Researcher: The target is a PemK/MazF family toxin from a type II toxin-antitoxin system of Nitrospirota: MLKQRDVVLIPIPFTDLTSQKKRPAVIVSSDSYNATHEDIVVVALTSNIEPRDFSVSVTSDDLEVGILKVPSIIRVDKIYTLNKTIVVQVFGRVTHDILRKINEHLLVLTEQVP

The starting binder is a nanobody, numbered sequentially along its chain: QVQLVESGGGLVQAGGSLRLSCAASGILDDIVLMGWYRQAPGKERELVAGIITIGGSTYYADSVKGRFTISRDNAKNTVYLQMNSLKPEDTAVYYCAADEYIVGPVDYWGQGTQVTVSS

Modelled complex:
Amino acid sequence: MLKQRDVVLIPIPFTDLTSQKKRPAVIVSSDSYNATHEDIVVVALTSNIEPRDFSVSVTSDDLEVGILKVPSIIRVDKIYTLNKTIVVQVFGRVTHDILRKINEHLLVLTEQVP
Amino acid sequence: QVQLVESGGGLVQAGGSLRLSCAASGILDDIVLMGWYRQAPGKERELVAGIITIGGSTYYADSVKGRFTISRDNAKNTVYLQMNSLKPEDTAVYYCAADEYIVGPVDYWGQGTQVTVSS
Repeated sequence: MLKQRDVVLIPIPFTDLTSQKKRPAVIVSSDSYNATHEDIVVVALTSNIEPRDFSVSVTSDDLEVGILKVPSIIRVDKIYTLNKTIVVQVFGRVTHDILRKINEHLLVLTEQVP
Repeated sequence: QVQLVESGGGLVQAGGSLRLSCAASGILDDIVLMGWYRQAPGKERELVAGIITIGGSTYYADSVKGRFTISRDNAKNTVYLQMNSLKPEDTAVYYCAADEYIVGPVDYWGQGTQVTVSS
């Protein structure tokens, strides 16, 4: 069963690449959402560590389960809704602290302008 | 569908240098990370250095920073590890690795090459 904070491999072309490219992502949709819907919501995980807004830095220590081979970032502004059936593999799960940081960025990303 | 062939290992005195090579062949289009791991007797295999194939960003274990340099020759599909200022604790079997993803286990291993540093 797919769960919040899972690190998954998905076949999503990020706006600049062709089909069949598989990329890691982190499930941010809640366990209750995932259990009752065909879709999940994810944010992108990448080794391109150039400084960017709406990014969370991660290293191997930030995974409860699994292996992250190089320092990476989570692009919180790269959000995708996907059917569960396209998930190729689950590689691990990020810590609750990482999810908290992701949620902080999501709140800023979607905040109502005064 | 990827083959990795290492070379360049051997015996060297402390303070010396060695250059390891890893020639990659096969279907390489999906490889995003190449690198070197090592395993000393009685220890776990550890990452030594890695290079991202697009952009060329490099990563090093703390124990080798400033002494080792990873590089890649795209025309030859070859990754190098220049090892300078070698210490006896660098003694290990060194393995070339290639990965399709930055998460999960290594996808392809070479057979390994012995590096022995004498004091």

Where do they meet?

Modeller: At a patch of target strands and loops. The binder's CDR3 runs along the target loop from I67 to P71, making backbone hydrogen bonds and a salt bridge from binder D99 to target K69. It also reaches target L9, P24 and F91, while CDR1 and CDR2 lean on the same loop. All structures and binding effects here are computed, not measured.

Researcher: In the first trial, how does Y to F at position 59 compare with the starting design?

Modeller: It probably matches it. In CDR2, Y59 rests against target V70 and P71. Phenylalanine keeps both and adds K69, while binder L33 loses touch with V70. The hydroxyl appears dispensable, but the starting design remains the current lead.

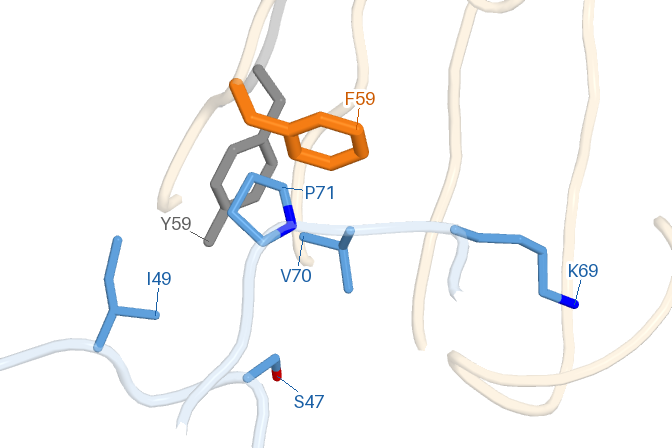
Y to F at position 59 near target K69, V70 and P71, with the old side chain gray, the new one orange and target residues blue. These views use one predicted model apiece and draw its polar contacts as dashes; only those that persist from model to model count as bonds in the text.

Researcher: Does P to D at position 105 improve or worsen binding?

Modeller: It is predicted to worsen it. The backbone of P105, in CDR3, hydrogen-bonds to target K69. With aspartate, the binder has no reliable modelled placement. A negative charge near lysine might seem attractive, but proline's rigidity may matter more for holding the loop in shape.

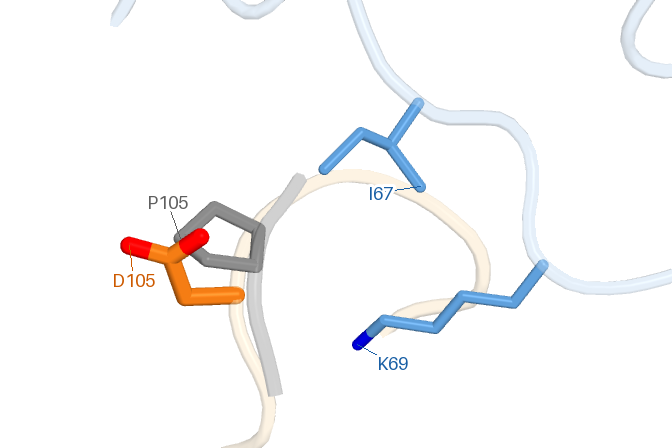
P to D at position 105, with target I67 and K69.

Researcher: What about G to D at position 104: better binder, worse or equivalent?

Modeller: A much worse binder, by prediction. G104 makes backbone hydrogen bonds to target I67 and K69, and the aspartate variant finds no convincing fit. Glycine lets backbones approach closely and bend unusually, and a side chain could interfere with either.

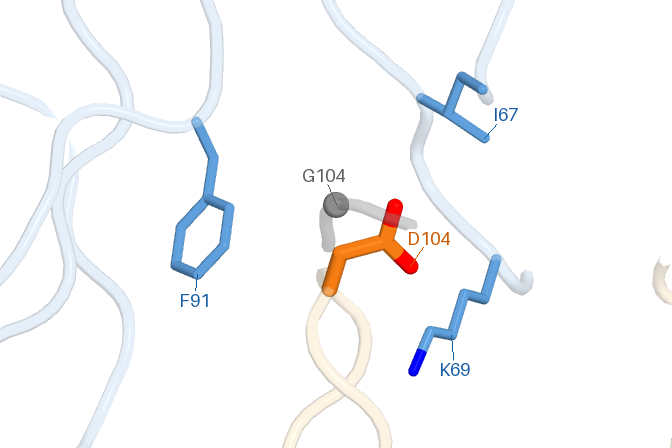
G to D at position 104, with target I67, K69 and F91.

Researcher: Does V to W at position 103 help or hurt?

Modeller: It is predicted to help greatly. Valine at this CDR3 position touches target P24 and F91. Tryptophan keeps those, extends to V7, L45, L63 and L68, and gains a backbone hydrogen bond to K69. Next door, binder I102 trades target P24 for S72. The large ring system seems to fill a hydrophobic pocket that valine only begins to enter. This becomes the current lead.

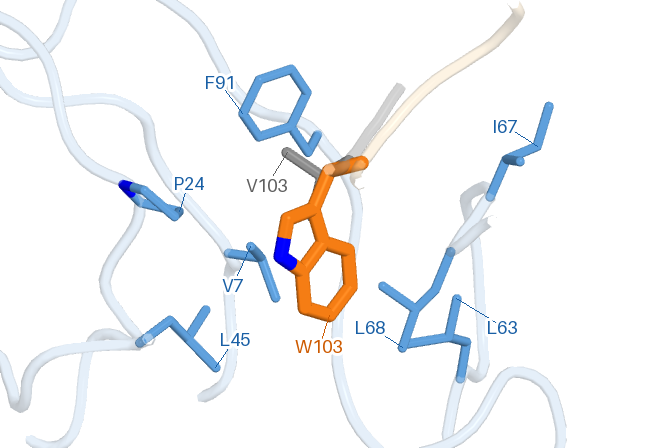
V to W at position 103, with target V7, P24, L45, L63, L68 and F91.

Researcher: With S to T at position 57, does binding drop?

Modeller: Yes, predicted binding drops sharply. Serine and threonine alike only graze target I49 from CDR2, and binder Y101 picks up a contact with target K22. These contacts don't explain the loss, and the current lead keeps serine.

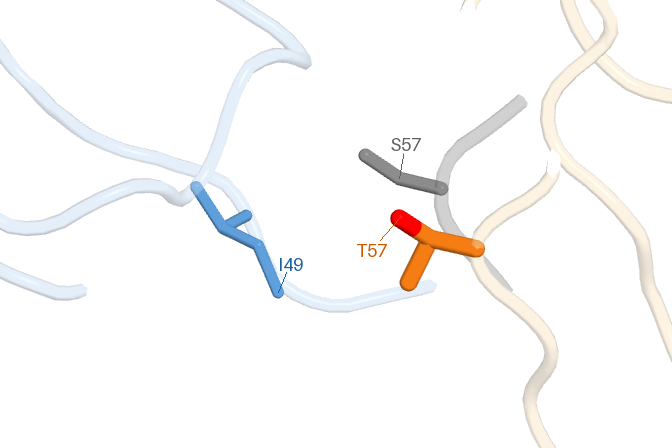
S to T at position 57, with target I49.

Researcher: How does I to P at position 52 compare with the current lead?

Modeller: It probably falls far short. I52, in CDR2, lies against target S47, and with proline the modelled complex becomes uncertain. Proline shortens the side chain's reach and constrains the backbone, so either lost packing or a distorted CDR2 could be responsible.

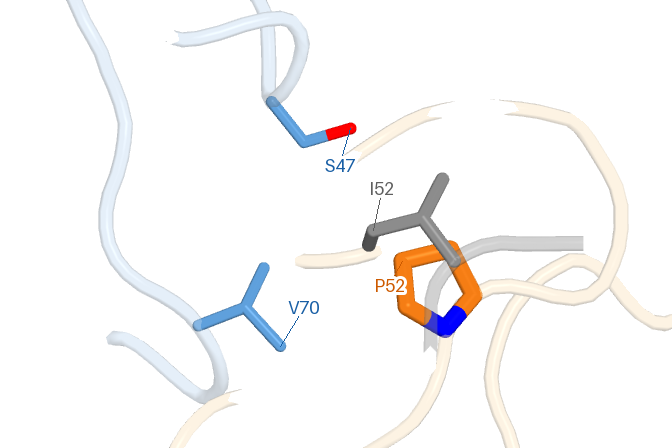
I to P at position 52, with target S47 and V70.

Researcher: Does W to L at position 103 strengthen or weaken binding?

Modeller: It is expected to weaken it severely. Tryptophan spans the pocket lined by target V7, P24, L45, L63, L68 and F91, whereas leucine yields no dependable arrangement. Being hydrophobic is apparently not enough, and leucine, like valine, is probably too small.

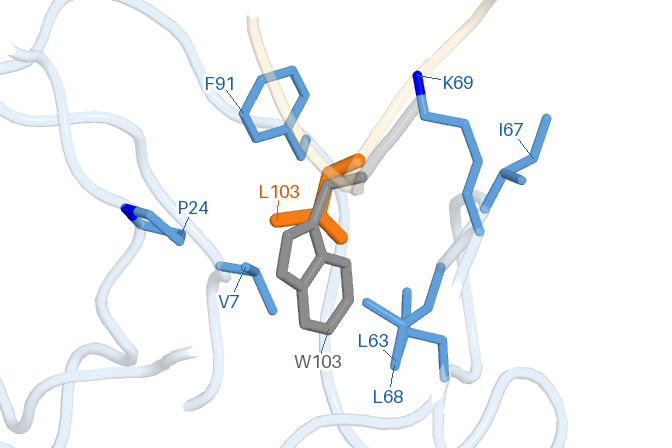
W to L at position 103, with target V7, P24, L63, L68 and F91.

Researcher: Is I to V at position 52 better, worse or equivalent?

Modeller: Far worse, in the prediction. Valine is just one carbon shorter, yet the isoleucine's contact with target S47 gives way to an unsettled complex. Taken with proline, this suggests that reach matters, though so modest a contact hardly accounts for so large an effect.

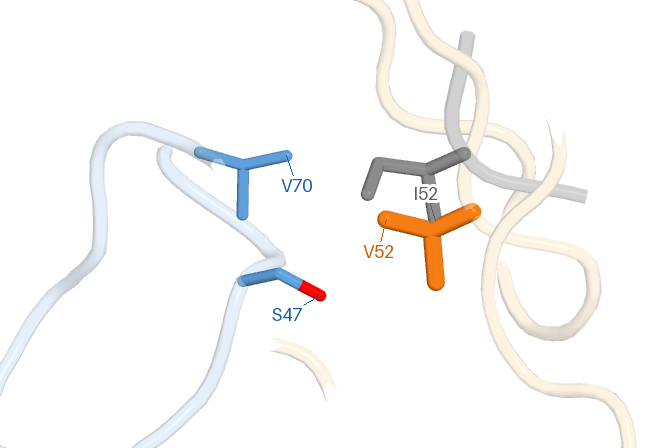
I to V at position 52, with target S47 and V70.

Researcher: Would W to Y at position 103 help or hurt?

Modeller: It is predicted to hurt badly. Tryptophan's pocket contacts and backbone bond to target K69 have no trustworthy counterpart with tyrosine. Although aromatic, tyrosine is narrower and would bring a hydroxyl into greasy surroundings. The pocket seems to suit the breadth of the fused rings, so W103 stays.

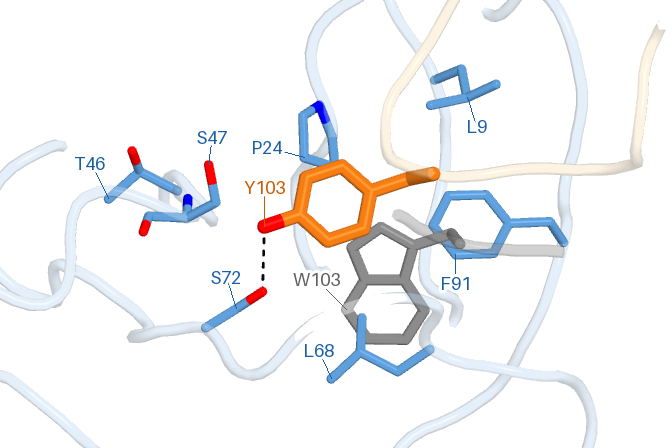
W to Y at position 103, with target L9, P24, L68 and F91.

Researcher: Judge I to W at position 102. Does binding fall?

Modeller: Yes, computed binding falls steeply. I102 nestles among target S47, L68, V70 and S72, with its backbone hydrogen-bonded to that of K69. The tryptophan variant cannot be placed with confidence. This space is probably already full, and extra bulk could pry the backbones apart.

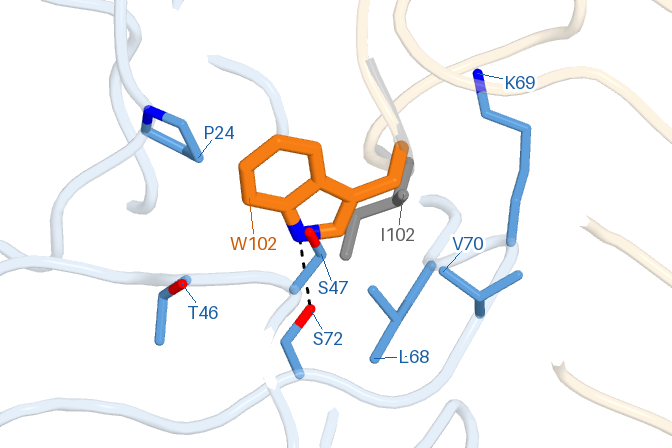
I to W at position 102, with target S47, L68, K69, V70 and S72.

Researcher: How does G to Y at position 104 fare against the current lead?

Modeller: It probably underperforms by a wide margin. Where glycine's backbone bonds to target I67 and K69, tyrosine leaves no clear binding arrangement. With aspartate also unfavorable, the likely problem is having a side chain here at all.

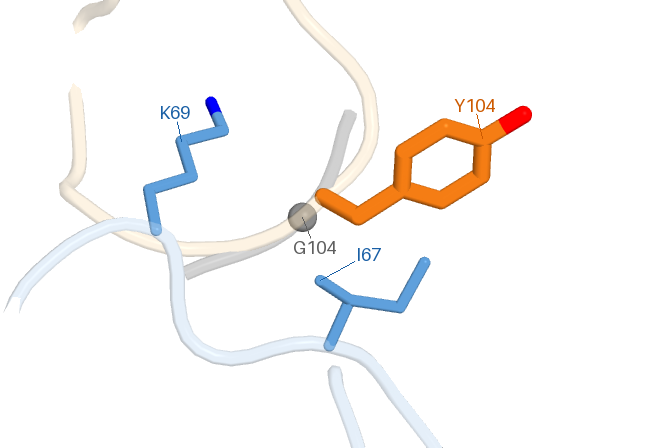
G to Y at position 104, with target I67 and K69.

Researcher: Does L to V at position 33 improve binding or worsen it?

Modeller: The prediction is that it worsens it greatly. L33, in CDR1, sits against target K69 and V70, and the valine variant has no well-defined position on the target. Shorter and branched nearer the backbone, valine may be unable to brace that target loop.

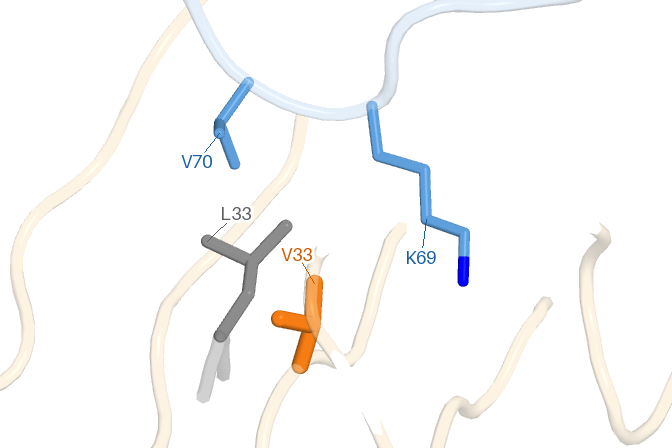
L to V at position 33, with target K69 and V70.

Researcher: Does I to E at position 54 give a better, worse or equivalent binder?

Modeller: A better one, as modelled. Neither side chain at this CDR2 position keeps a consistent contact with the target, so contacts don't explain the gain. Glutamate may simply suit an exposed spot better than isoleucine, but that is a guess. The mutation joins W103 in the current lead.

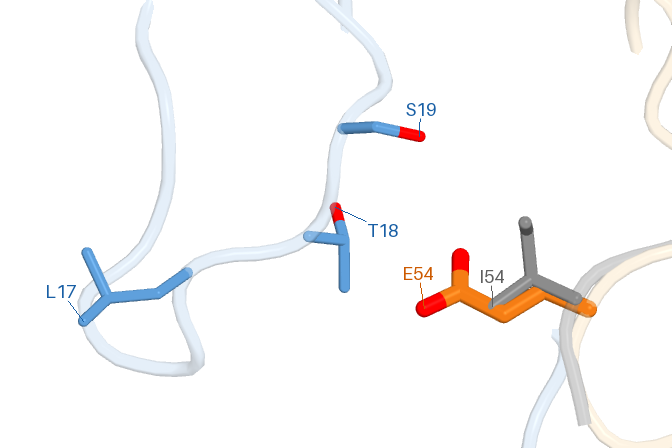
I to E at position 54, with target L17, T18 and S19.

Researcher: On this background, does S to T at position 57 help or hurt?

Modeller: Neither, according to the prediction. Serine just brushes target I49, and threonine, with its extra methyl, settles against it more fully, to no evident benefit. The same mutation fared far worse before E54 was present, so its effect may depend on context or reflect uncertainty in the predictions. Serine stays.

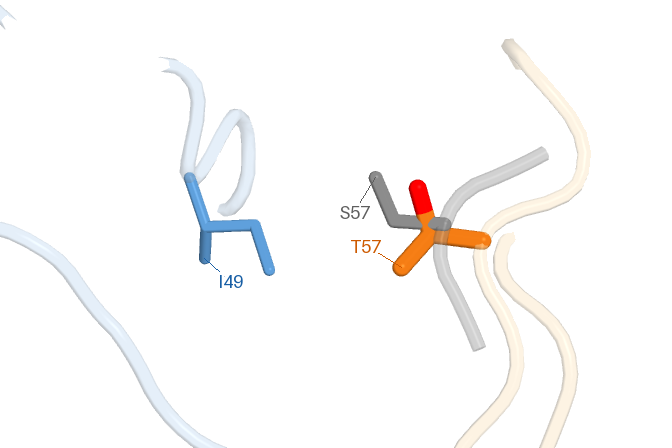
S to T at position 57 in the E54 background, with target I49.

Researcher: With Y to K at position 101, does binding decline?

Modeller: Yes, it is expected to decline heavily. Y101, in CDR3, lays its ring against target L9 and F91, and its backbone bonds to K69. Lysine gives no credible fit. It presumably replaces that flat nonpolar surface poorly, and it brings positive charge to a site that already carries lysines.

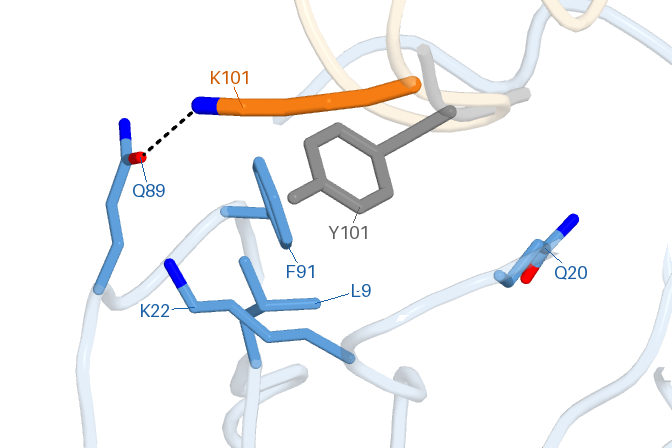
Y to K at position 101, with target L9, K22 and F91.

Researcher: How does G to I at position 104 compare with the current lead?

Modeller: It probably does far worse. Glycine's backbone bonds to target I67 and K69 again give way to an unresolved complex. Charged, aromatic and aliphatic replacements all fare alike, which points to a need for glycine's small size or flexibility.

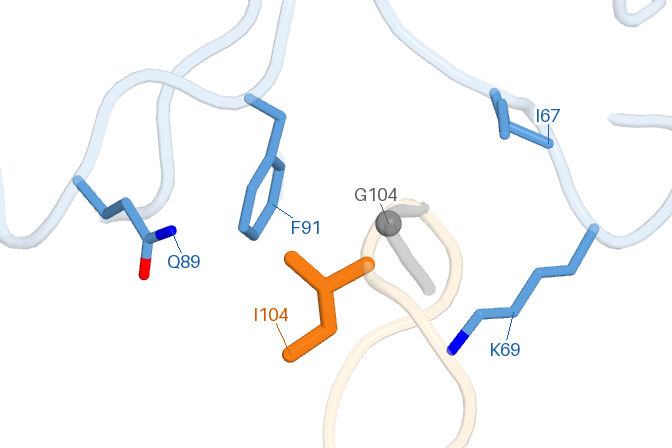
G to I at position 104, with target I67 and K69.

Researcher: Does V to E at position 32 improve or worsen binding?

Modeller: It is predicted to improve it. Valine, in CDR1, only skims target S47, while glutamate forms a hydrogen bond with it. The longer, polar side chain plausibly turns a marginal contact into a useful one. The mutation is kept.

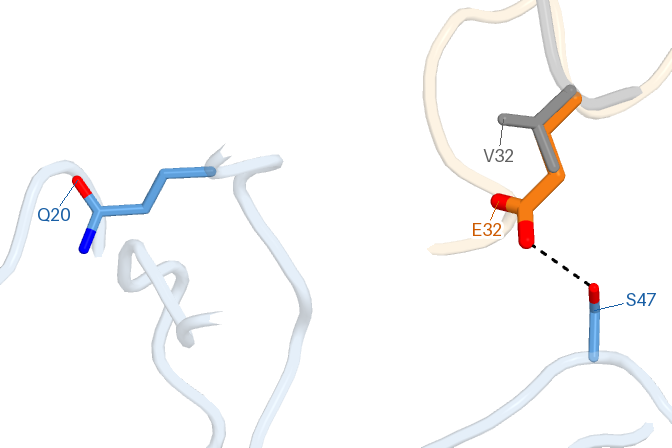
V to E at position 32, with target Q20 and S47.

Researcher: Which design is best overall?

Modeller: The one combining V to E at position 32, I to E at position 54 and V to W at position 103. Its modelled interface is confident, and it is predicted to bind far better than the start.

Its sequence is: QVQLVESGGGLVQAGGSLRLSCAASGILDDIELMGWYRQAPGKERELVAGIITEGGSTYYADSVKGRFTISRDNAKNTVYLQMNSLKPEDTAVYYCAADEYIWGPVDYWGQGTQVTVSS

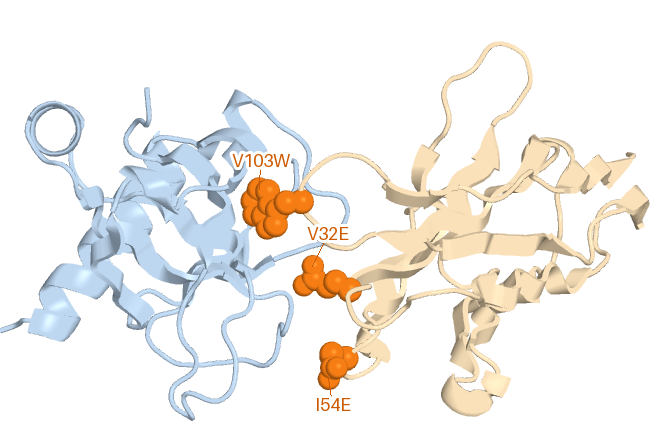
The final complex, with the target pale blue, the binder pale orange and the side chains that differ from the start as orange spheres.

Researcher: What does this target want from a binder?

Modeller: The predictions favor a CDR3 that follows the target's I67 to P71 loop closely and fills the neighboring hydrophobic pocket with tryptophan at position 103. Around it, they favor the ring of Y101, the snug I102, glycine at 104 and proline at 105. Binder D99 keeps its salt bridge to target K69, though no trial tests it.

Outside CDR3, they favor the full reach of L33 and I52, an aromatic ring at 59, and glutamate at 32 to hydrogen-bond with target S47. Glutamate at 54 is also favored, for unclear reasons. They argue against smaller residues at 33, 52 or 103, extra bulk at 102, lysine at 101, aspartate at 105 and adding a side chain at 104.